A Nanobody Against the YhcR Endonuclease: What Each Change Does at the Interface

What does the binder have to cover? The surface is a patch where helices meet loops: several greasy side chains, aromatic rings among them, lie close to lysine, arginine and glutamate. A good binder has to satisfy both characters at once. The target is the endonuclease YhcR from Flavobacteriales, an enzyme that cuts nucleic acids, and the sequence shown may be one domain of it. The binder is a nanobody, a single antibody domain that reaches its target mainly through three loops, CDR1, CDR2 and CDR3.

Everything below, structures and outcomes alike, is computed at the binding interface and not measured, so whether any of these designs really binds is unknown.

Target sequence: MKQLNVIGQTISKTHLKIEKYNDGDGIFVKNLITNEVIEIRFYGIDAPELTPCKKLKQDELETSVSGRLLIELGYKSLEFLKTLAQINDPVTLIQERDNTKDKYGRTLGYLILKDGRIINEEMIKFGFAKAYNKIHCNQLPLYQELNLKAKSEGLGLYSYVKNF
Starting binder sequence: EVQLVESGGGLVQAGGSLRLSCAASGSISNALMMGWYRQAPGKQRVVVASILASGITFYSNSVKGRFTISRDNAKNTVYLQMNSLKPEDTAVYYCWLVSSSGRRYWGQGTQVTVSS

Predicted complex (target, then binder):
Amino acid sequence: MKQLNVIGQTISKTHLKIEKYNDGDGIFVKNLITNEVIEIRFYGIDAPELTPCKKLKQDELETSVSGRLLIELGYKSLEFLKTLAQINDPVTLIQERDNTKDKYGRTLGYLILKDGRIINEEMIKFGFAKAYNKIHCNQLPLYQELNLKAKSEGLGLYSYVKNF
Amino acid sequence: EVQLVESGGGLVQAGGSLRLSCAASGSISNALMMGWYRQAPGKQRVVVASILASGITFYSNSVKGRFTISRDNAKNTVYLQMNSLKPEDTAVYYCWLVSSSGRRYWGQGTQVTVSS
């Protein structure tokens, strides 16, 4: 049975539902009490970009994968996220107390599904995101291990490329 | 609990075709992902094809253009059509399924042998 093992103090935010999709490493949730819509950037994972941008050019250089293919892979990550979590699904946001926003002001967190699965972890486990230390989290060592396993098995995006 | 049973393996000449079938003991319509992996002697298991609940498919580079995965939800069956077979495709092929709860299930495997 899966559980989130986070060292240190955490903040739990409930009464959230999935409002709309963004990309493979972020999603919008709605607070059912305040009606506020919040963009969540998933801790510790990275999915390929959906549009041309500076990050995409950097990814091309780092991976030797064309930007066109990386964009295709980004949409495949998003499609897996859509099978994992549906619009209006209830979710819980878990944040690490000292790491709740990134330098761009995006809300960081783990998103927990009704059945206890962690979206961040599922994305990596099935090869639709990679472990990513630039959006650090205490689960990062676990995510690195899961990333290597998904890559070795050729899961998800790793059926197309060695790295993304 | 879901049980998966593969069929359709066998011996075939290089350049030939085989169609693998995987019958599930229950409904597959809500599965997150289904697919096929293979394990050649002395090698790690690798996924060769998978299909999402949405119908979107994924293929390894070694089989892209030659293998086709499909599903028939009414028959609770997933298929792997394997064309232009090569000796390198020789392996035990296993069906697998990820349920709506994220749990993985595996079949018993079916041997595919491609002779030159």

Residues are counted straight along each chain, not by an antibody numbering scheme. In the starting model, binder Leu32 and Met33 (CDR1) and Leu52, Ile56 and Phe58 (CDR2) lie against target Lys76, Glu79, Phe80, Thr83, Leu84, Phe128 and Tyr160. From CDR3, Trp96 meets target Leu155, Val98 meets Phe126, the backbone of Ser100 hydrogen-bonds to Arg117, and Arg104 forms a salt bridge with Glu153. Framework residues Val47 and Asn61 add hydrogen bonds to Glu153, Ser159 and Tyr160. This design is the first incumbent. Each round tests changes on the incumbent of the moment, and only a favored result replaces it.

1. What does Met34→Val do, swapping one greasy CDR1 side chain for a smaller one? Result: the change is favored by the calculation, and Val34 enters the incumbent. Neither Met34 nor Val34 has a steady contact with the target. The gains are elsewhere in the binder: Tyr37 now hydrogen-bonds to and packs against target Glu153, and Gln44 hydrogen-bonds to the backbone of target Ser152. The benefit is therefore probably indirect, passed through the binder's own packing.

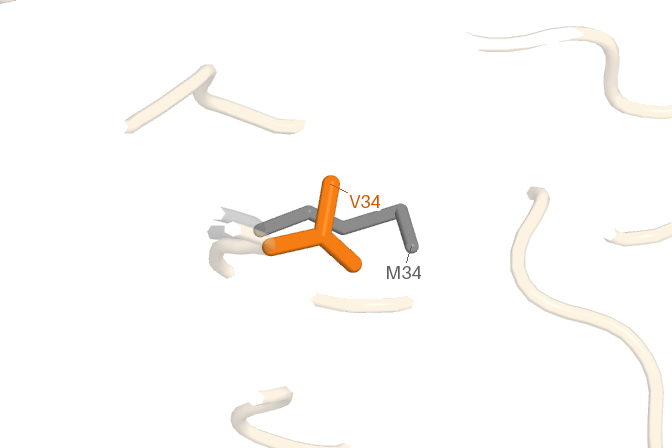
Met34→Val in close-up, with the old side chain gray, the new one orange and target residues in blue, though none lies close enough to be drawn. The close-ups each come from a single predicted structure, whose polar contacts are dashed; the description keeps to bonds found in a majority of the models.

2. Can the binder take two changes together, Ile56→Val in CDR2, which trims a greasy side chain, and Gly102→Arg in CDR3, which puts a long positive one where there was none? Result: strongly disfavored by the calculation, so the incumbent stays. Before, Ile56 packs against target Glu79, and Gly102 only grazes Arg117, Glu122 and Phe126. After, the model has no trustworthy placement for the binder, so there are no new contacts to read. Positive charge beside target Arg117 is a plausible problem, but the pair cannot be separated.

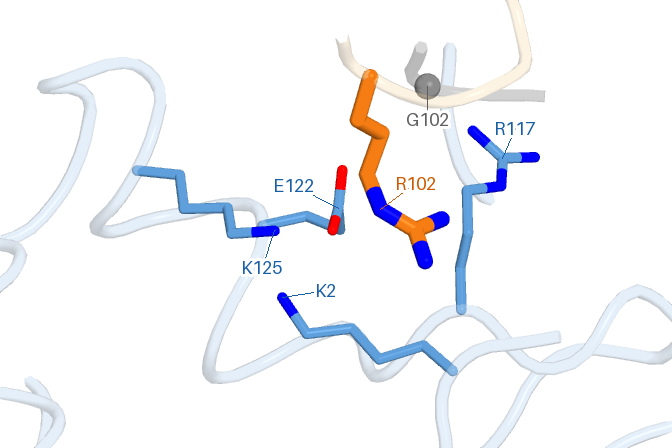
Gly102→Arg in close-up, with target residues Lys2, Arg117, Glu122 and Lys125.

3. What if position 102 receives a small polar side chain instead, Gly102→Ser? Result: the calculation strongly favors it, and Ser102 joins Val34 in the incumbent. Where glycine only brushes the target, serine hydrogen-bonds to target Arg117 and Glu122 and packs against Phe126. Two contacts elsewhere disappear, Met33 with Phe80 and Gln44 with the backbone of Ser152. The likely reason for the gain is that a small hydroxyl can serve two charged neighbors without needing much room.

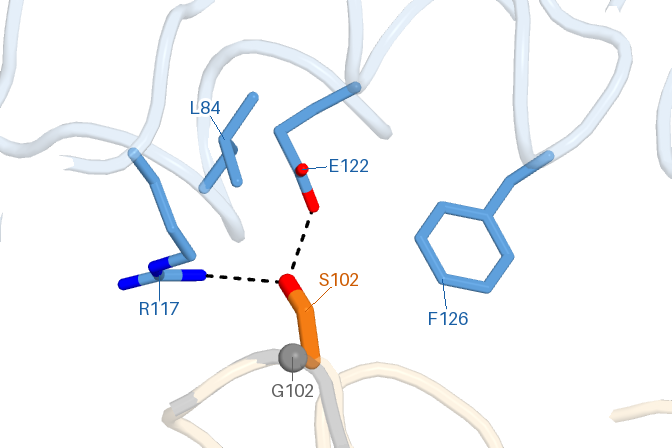
Gly102→Ser in close-up, with target residues Leu84, Arg117, Glu122 and Phe126.

4. Does it matter which positive side chain sits at position 104 of CDR3? Try Arg104→Lys. Result: neither favored nor disfavored by the calculation, so the incumbent is kept. Arg104 packs against target Phe126 and forms a salt bridge with Glu153; Lys104 keeps the packing but loses the salt bridge. The inference is that this salt bridge adds little to the predicted interface.

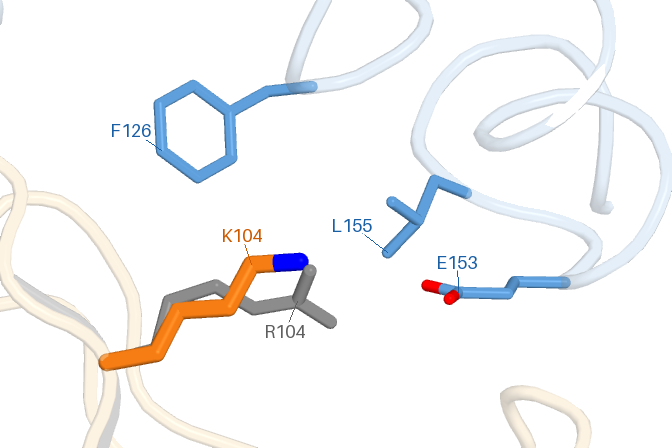
Arg104→Lys in close-up, with target residues Phe126, Glu153 and Leu155.

5. And if the charge at that position gives way to an aromatic ring, Arg104→Tyr? Result: disfavored by the calculation, and the incumbent holds. Tyr104 still packs against target Phe126, and the salt bridge to Glu153 is taken up by binder Arg45. But Arg45 now also sits near target Lys149, a like charge, and Tyr37 loses its hydrogen bond to Glu153. Since lysine gives up the same Arg104 salt bridge at no cost, the penalty more likely comes from these rearranged neighbors.

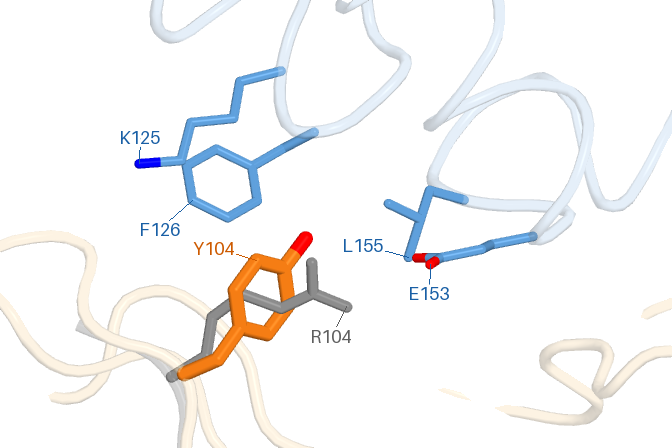
Arg104→Tyr in close-up, with target residues Lys125, Phe126, Glu153 and Leu155.

6. Phe58, in CDR2, is large and greasy, yet there is a lysine nearby on the target. Would a negative charge serve better, Phe58→Asp? Result: the calculation disfavors the change, and the incumbent stays. Phe58 packs against target Lys76, Phe128, Gly156 and Tyr160. Asp58 does gain a salt bridge with Lys76 and a hydrogen bond to Tyr160, but its contacts with Phe128 and Gly156 are gone, as is the hydrogen bond from the backbone of Thr57 to Tyr160. Here the new charge pairing apparently does not repay the lost greasy contact.

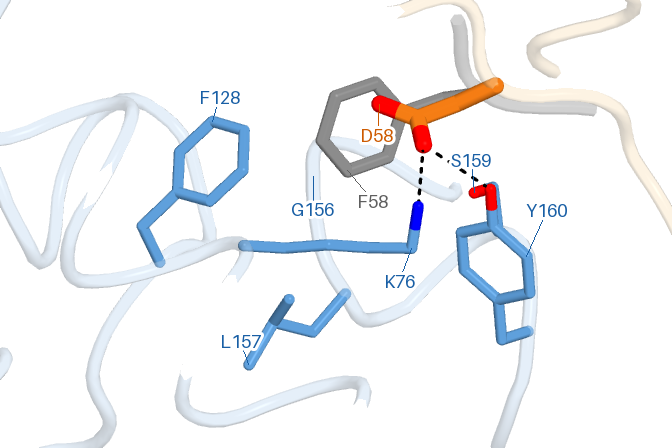
Phe58→Asp in close-up, with target residues Lys76, Phe128, Gly156, Leu157, Ser159 and Tyr160.

7. What do two added tyrosines do, Leu32→Tyr in CDR1 and Ser100→Tyr in CDR3? Result: strongly disfavored by the calculation, leaving the incumbent in place. Leu32 packs against target Phe80, Thr83 and Leu84, and the backbone of Ser100 hydrogen-bonds to Arg117. With both tyrosines present, no reliable pose emerges. Two much bulkier side chains may simply not fit, though the pair does not show which one matters.

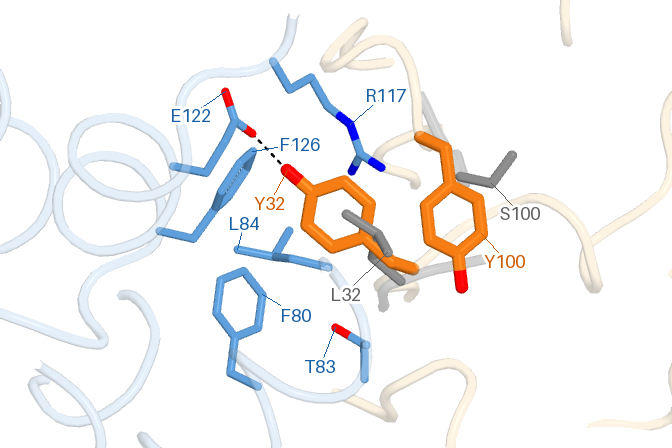
Leu32→Tyr and Ser100→Tyr in close-up, with target residues Phe80, Thr83, Leu84, Arg117, Glu122 and Phe126.

8. How much does one modest greasy side chain in CDR3 contribute? Remove it with Val98→Gly. Result: the change is strongly disfavored by the calculation, and the incumbent remains. Val98 packs against target Phe126, while Gly98 hardly reaches it. Leu32 shifts onto Phe126 and lets go of Thr83, Phe58 loses Tyr160, and the Thr57 backbone hydrogen bond to Tyr160 is lost as well. Glycine has no side chain to cover a greasy ring, which probably accounts for much of the cost.

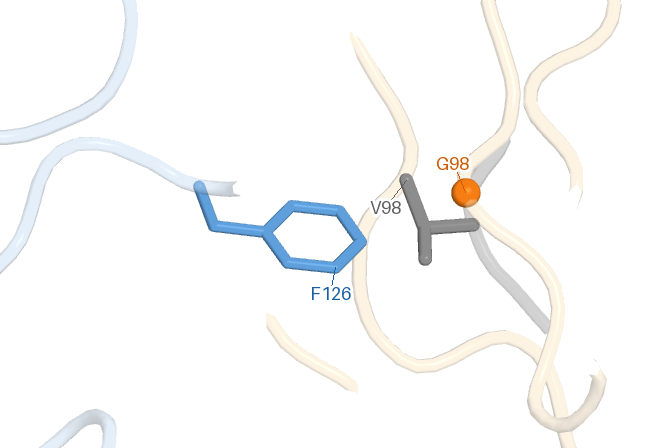
Val98→Gly in close-up, with target residue Phe126.

9. Now two changes in different loops: Leu52→Pro in CDR2, and Val98→Ile in CDR3, which adds a little greasy bulk. What follows? Result: this pair too is strongly disfavored by the calculation, and the incumbent does not move. Leu52 packs against target Glu79 and Phe80, and Val98 against Phe126; with the changes, the model cannot place the binder with confidence. Proline's rigid backbone is a reasonable suspect, but nothing here isolates it from isoleucine.

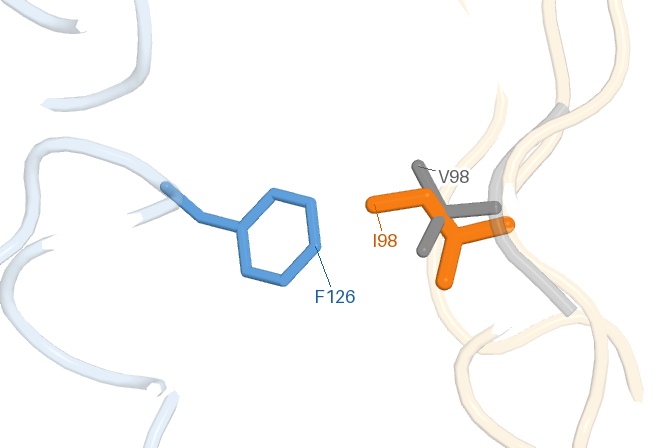
Val98→Ile in close-up, with the variant laid onto the earlier design's pose and target residue Phe126.

10. What if position 52 is changed alone and its side chain removed, Leu52→Gly? Result: the calculation strongly disfavors this, so the incumbent stands. Leu52's packing on target Glu79 and Phe80 vanishes, and the binder settles in a different pose, in which Gly52 only skims target Glu145. The leucine's greasy bulk seems to help hold the binder in its original place.

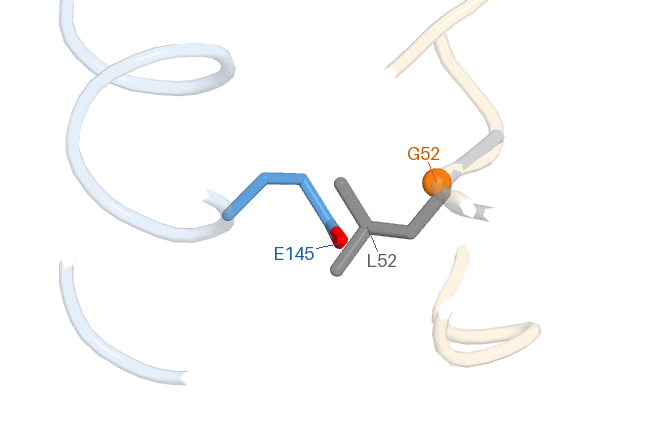
Leu52→Gly in close-up, with the old binder laid onto the new pose and target residue Glu145.

11. Could a more polar ring near a glutamate help? The changes are Ile56→His in CDR2 and, alongside it, Ser100→Val in CDR3. Result: disfavored by the calculation; the incumbent is unchanged. His56 packs against target Glu79 just as Ile56 does, and residue 100 keeps its backbone hydrogen bond to Arg117. Met33 even gains packing on Phe80. The contacts do not explain the poorer outcome, and the two changes cannot be told apart.

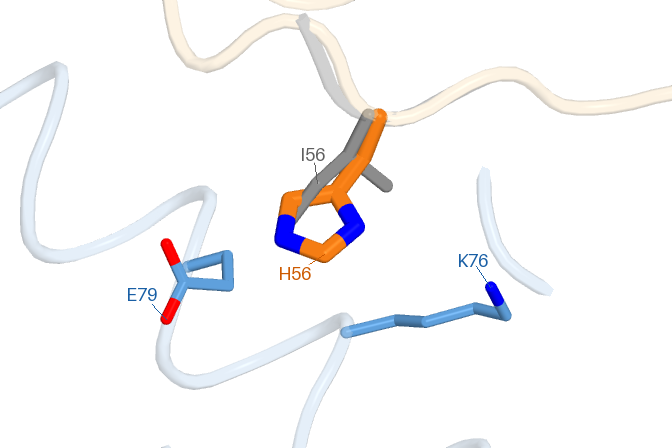
Ile56→His in close-up, with target residues Lys76 and Glu79.

12. Suppose position 58 keeps its aromatic ring and gains only a hydroxyl, Phe58→Tyr. Is that a harmless edit? Result: no, it is strongly disfavored by the calculation, and the incumbent keeps phenylalanine. Tyr58 still packs against target Lys76, Phe128 and Tyr160 but loses Gly156. Elsewhere, Leu32 loses Thr83 and Met33 loses Phe126. A likely reading is that the added polar group sits poorly in this largely greasy contact.

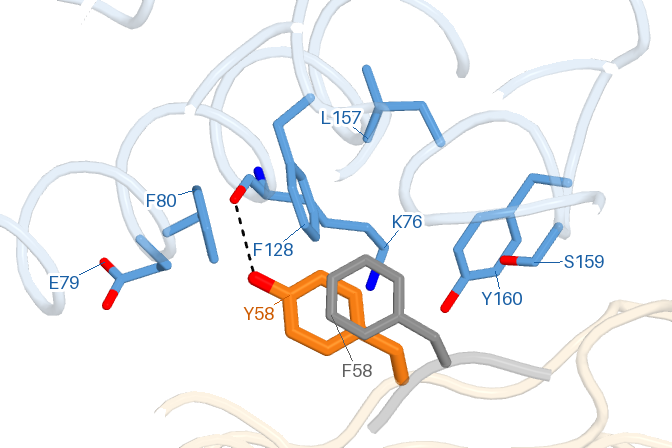
Phe58→Tyr in close-up, with target residues Lys76, Glu79, Phe80, Phe128, Leu157, Ser159 and Tyr160.

13. Can CDR2 accept a proline next door, Ala53→Pro? Result: the calculation is indifferent, neither favoring nor disfavoring it, so Ala53 stays in the incumbent. Ala53 lightly touches target Thr83, and Pro53 packs against it. The extra contact is probably too small to shift the prediction.

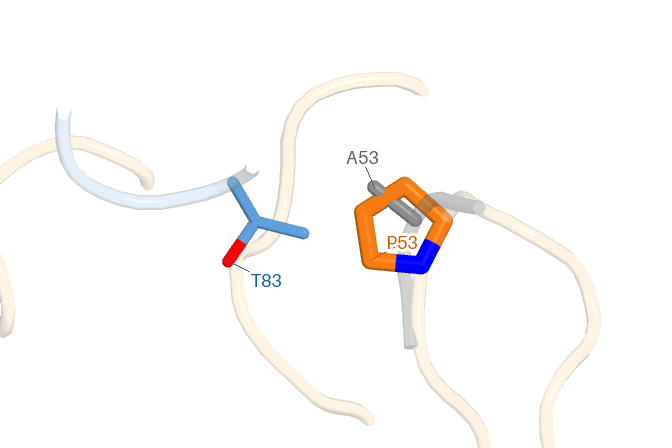
Ala53→Pro in close-up, with target residue Thr83.

14. Does the interface need its rings as they are? Two changes ask together: Phe58→Ile in CDR2, greasy but not aromatic, and Trp96→Tyr in CDR3, a smaller and more polar ring. Result: strongly disfavored by the calculation, with the incumbent retained. Phe58 packs against target Lys76, Phe128, Gly156 and Tyr160, while Trp96 makes slight contact with Leu155. The changed binder has no dependable pose. Lost aromatic surface is a possible cause, but the blame cannot be divided.

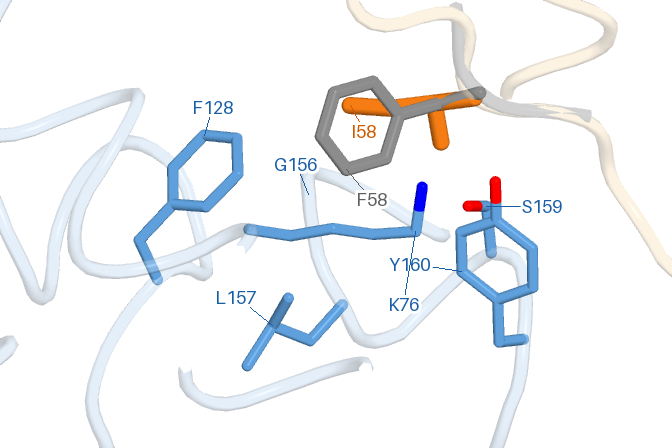
Phe58→Ile in close-up, with the variant laid onto the earlier design's pose and target residues Lys76, Phe128, Gly156, Leu157, Ser159 and Tyr160.

15. Ser102 is polar; would a larger polar side chain do as well, Ser102→His? Result: the change is strongly disfavored by the calculation, and Ser102 remains in the incumbent. Serine's hydrogen bonds to target Arg117 and Glu122, and its packing on Phe126, have no reliable replacement, because the model finds no convincing pose. Histidine is probably too bulky for this spot.

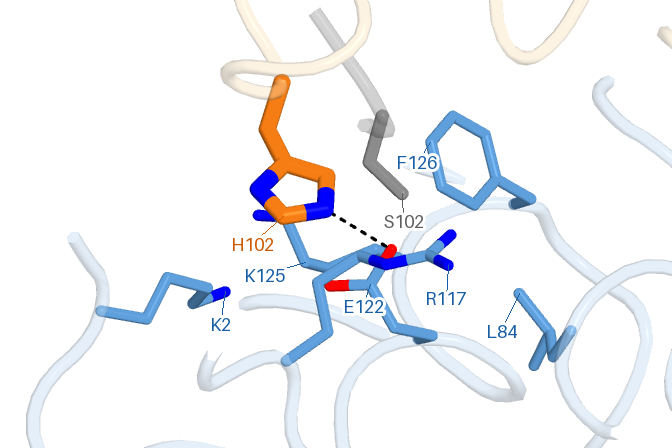
Ser102→His in close-up, with target residues Lys2, Leu84, Arg117, Glu122, Lys125 and Phe126.

16. What if the charge at position 104 is reversed, Arg104→Glu, while Tyr59→His changes a ring in CDR2? Result: favored by the calculation, and both changes enter the incumbent. Arg104's packing on target Phe126 and its salt bridge with Glu153 are lost, and Glu104 only lightly meets Lys125. His59 keeps a faint touch on Ser159 but not on Tyr160. Meanwhile Met33 gains packing on Phe80, and Trp96 on Phe126. A negative charge near Lys125 may help, but the pair leaves the credit undivided.

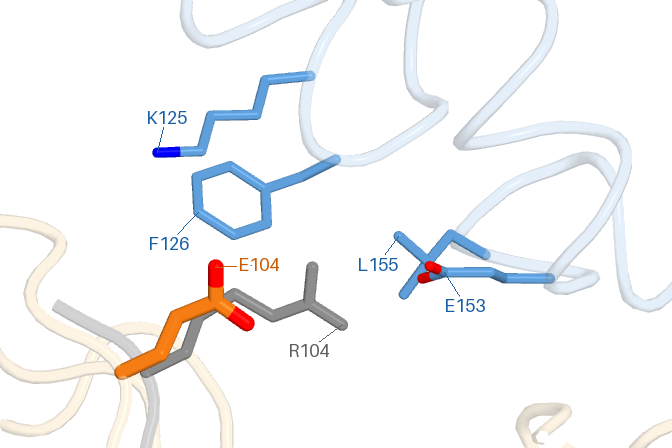
Arg104→Glu in close-up, with target residues Lys125, Phe126, Glu153 and Leu155.

That is the last round, and its incumbent is the overall best. It carries Met34→Val, Tyr59→His, Gly102→Ser and Arg104→Glu, and the calculation strongly favors it over the starting design, with a confidently modelled interface.

Final binder sequence: EVQLVESGGGLVQAGGSLRLSCAASGSISNALMVGWYRQAPGKQRVVVASILASGITFHSNSVKGRFTISRDNAKNTVYLQMNSLKPEDTAVYYCWLVSSSSREYWGQGTQVTVSS

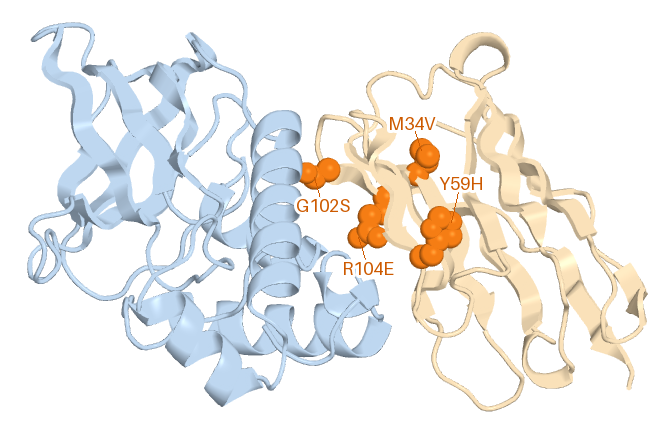
The whole final complex, with the target pale blue, the binder pale orange and the side chains that differ from the start shown as orange spheres.

What, then, does this target want from a binder? The predictions favor a greasy core with small, well-placed polar contacts around it. Position 52 calls for leucine against target Glu79, Phe80 and Phe128; losing its side chain moves the binder. Position 58 calls for phenylalanine, since neither a charge nor even an added hydroxyl is tolerated well. Position 98 needs a greasy side chain such as valine on Phe126, and glycine there is costly.

At position 102 the predictions favor serine, small and polar, between Arg117 and Glu122. Glycine is workable but weaker in the ranking, histidine is to be avoided, and arginine is doubtful, having been tried only alongside another change. Position 104 is more forgiving: arginine and lysine rank alike, tyrosine does worse, and glutamate does well in the company of His59. Position 53 accepts alanine or proline equally.

Some questions stay open. Leu32, Ile56, Trp96 and Ser100 were changed only in pairs, all of them disfavored, so keeping them is the cautious choice and not a proven need. Val34 offers a last lesson: a residue with no steady contact of its own can still improve the predicted interface through its neighbors.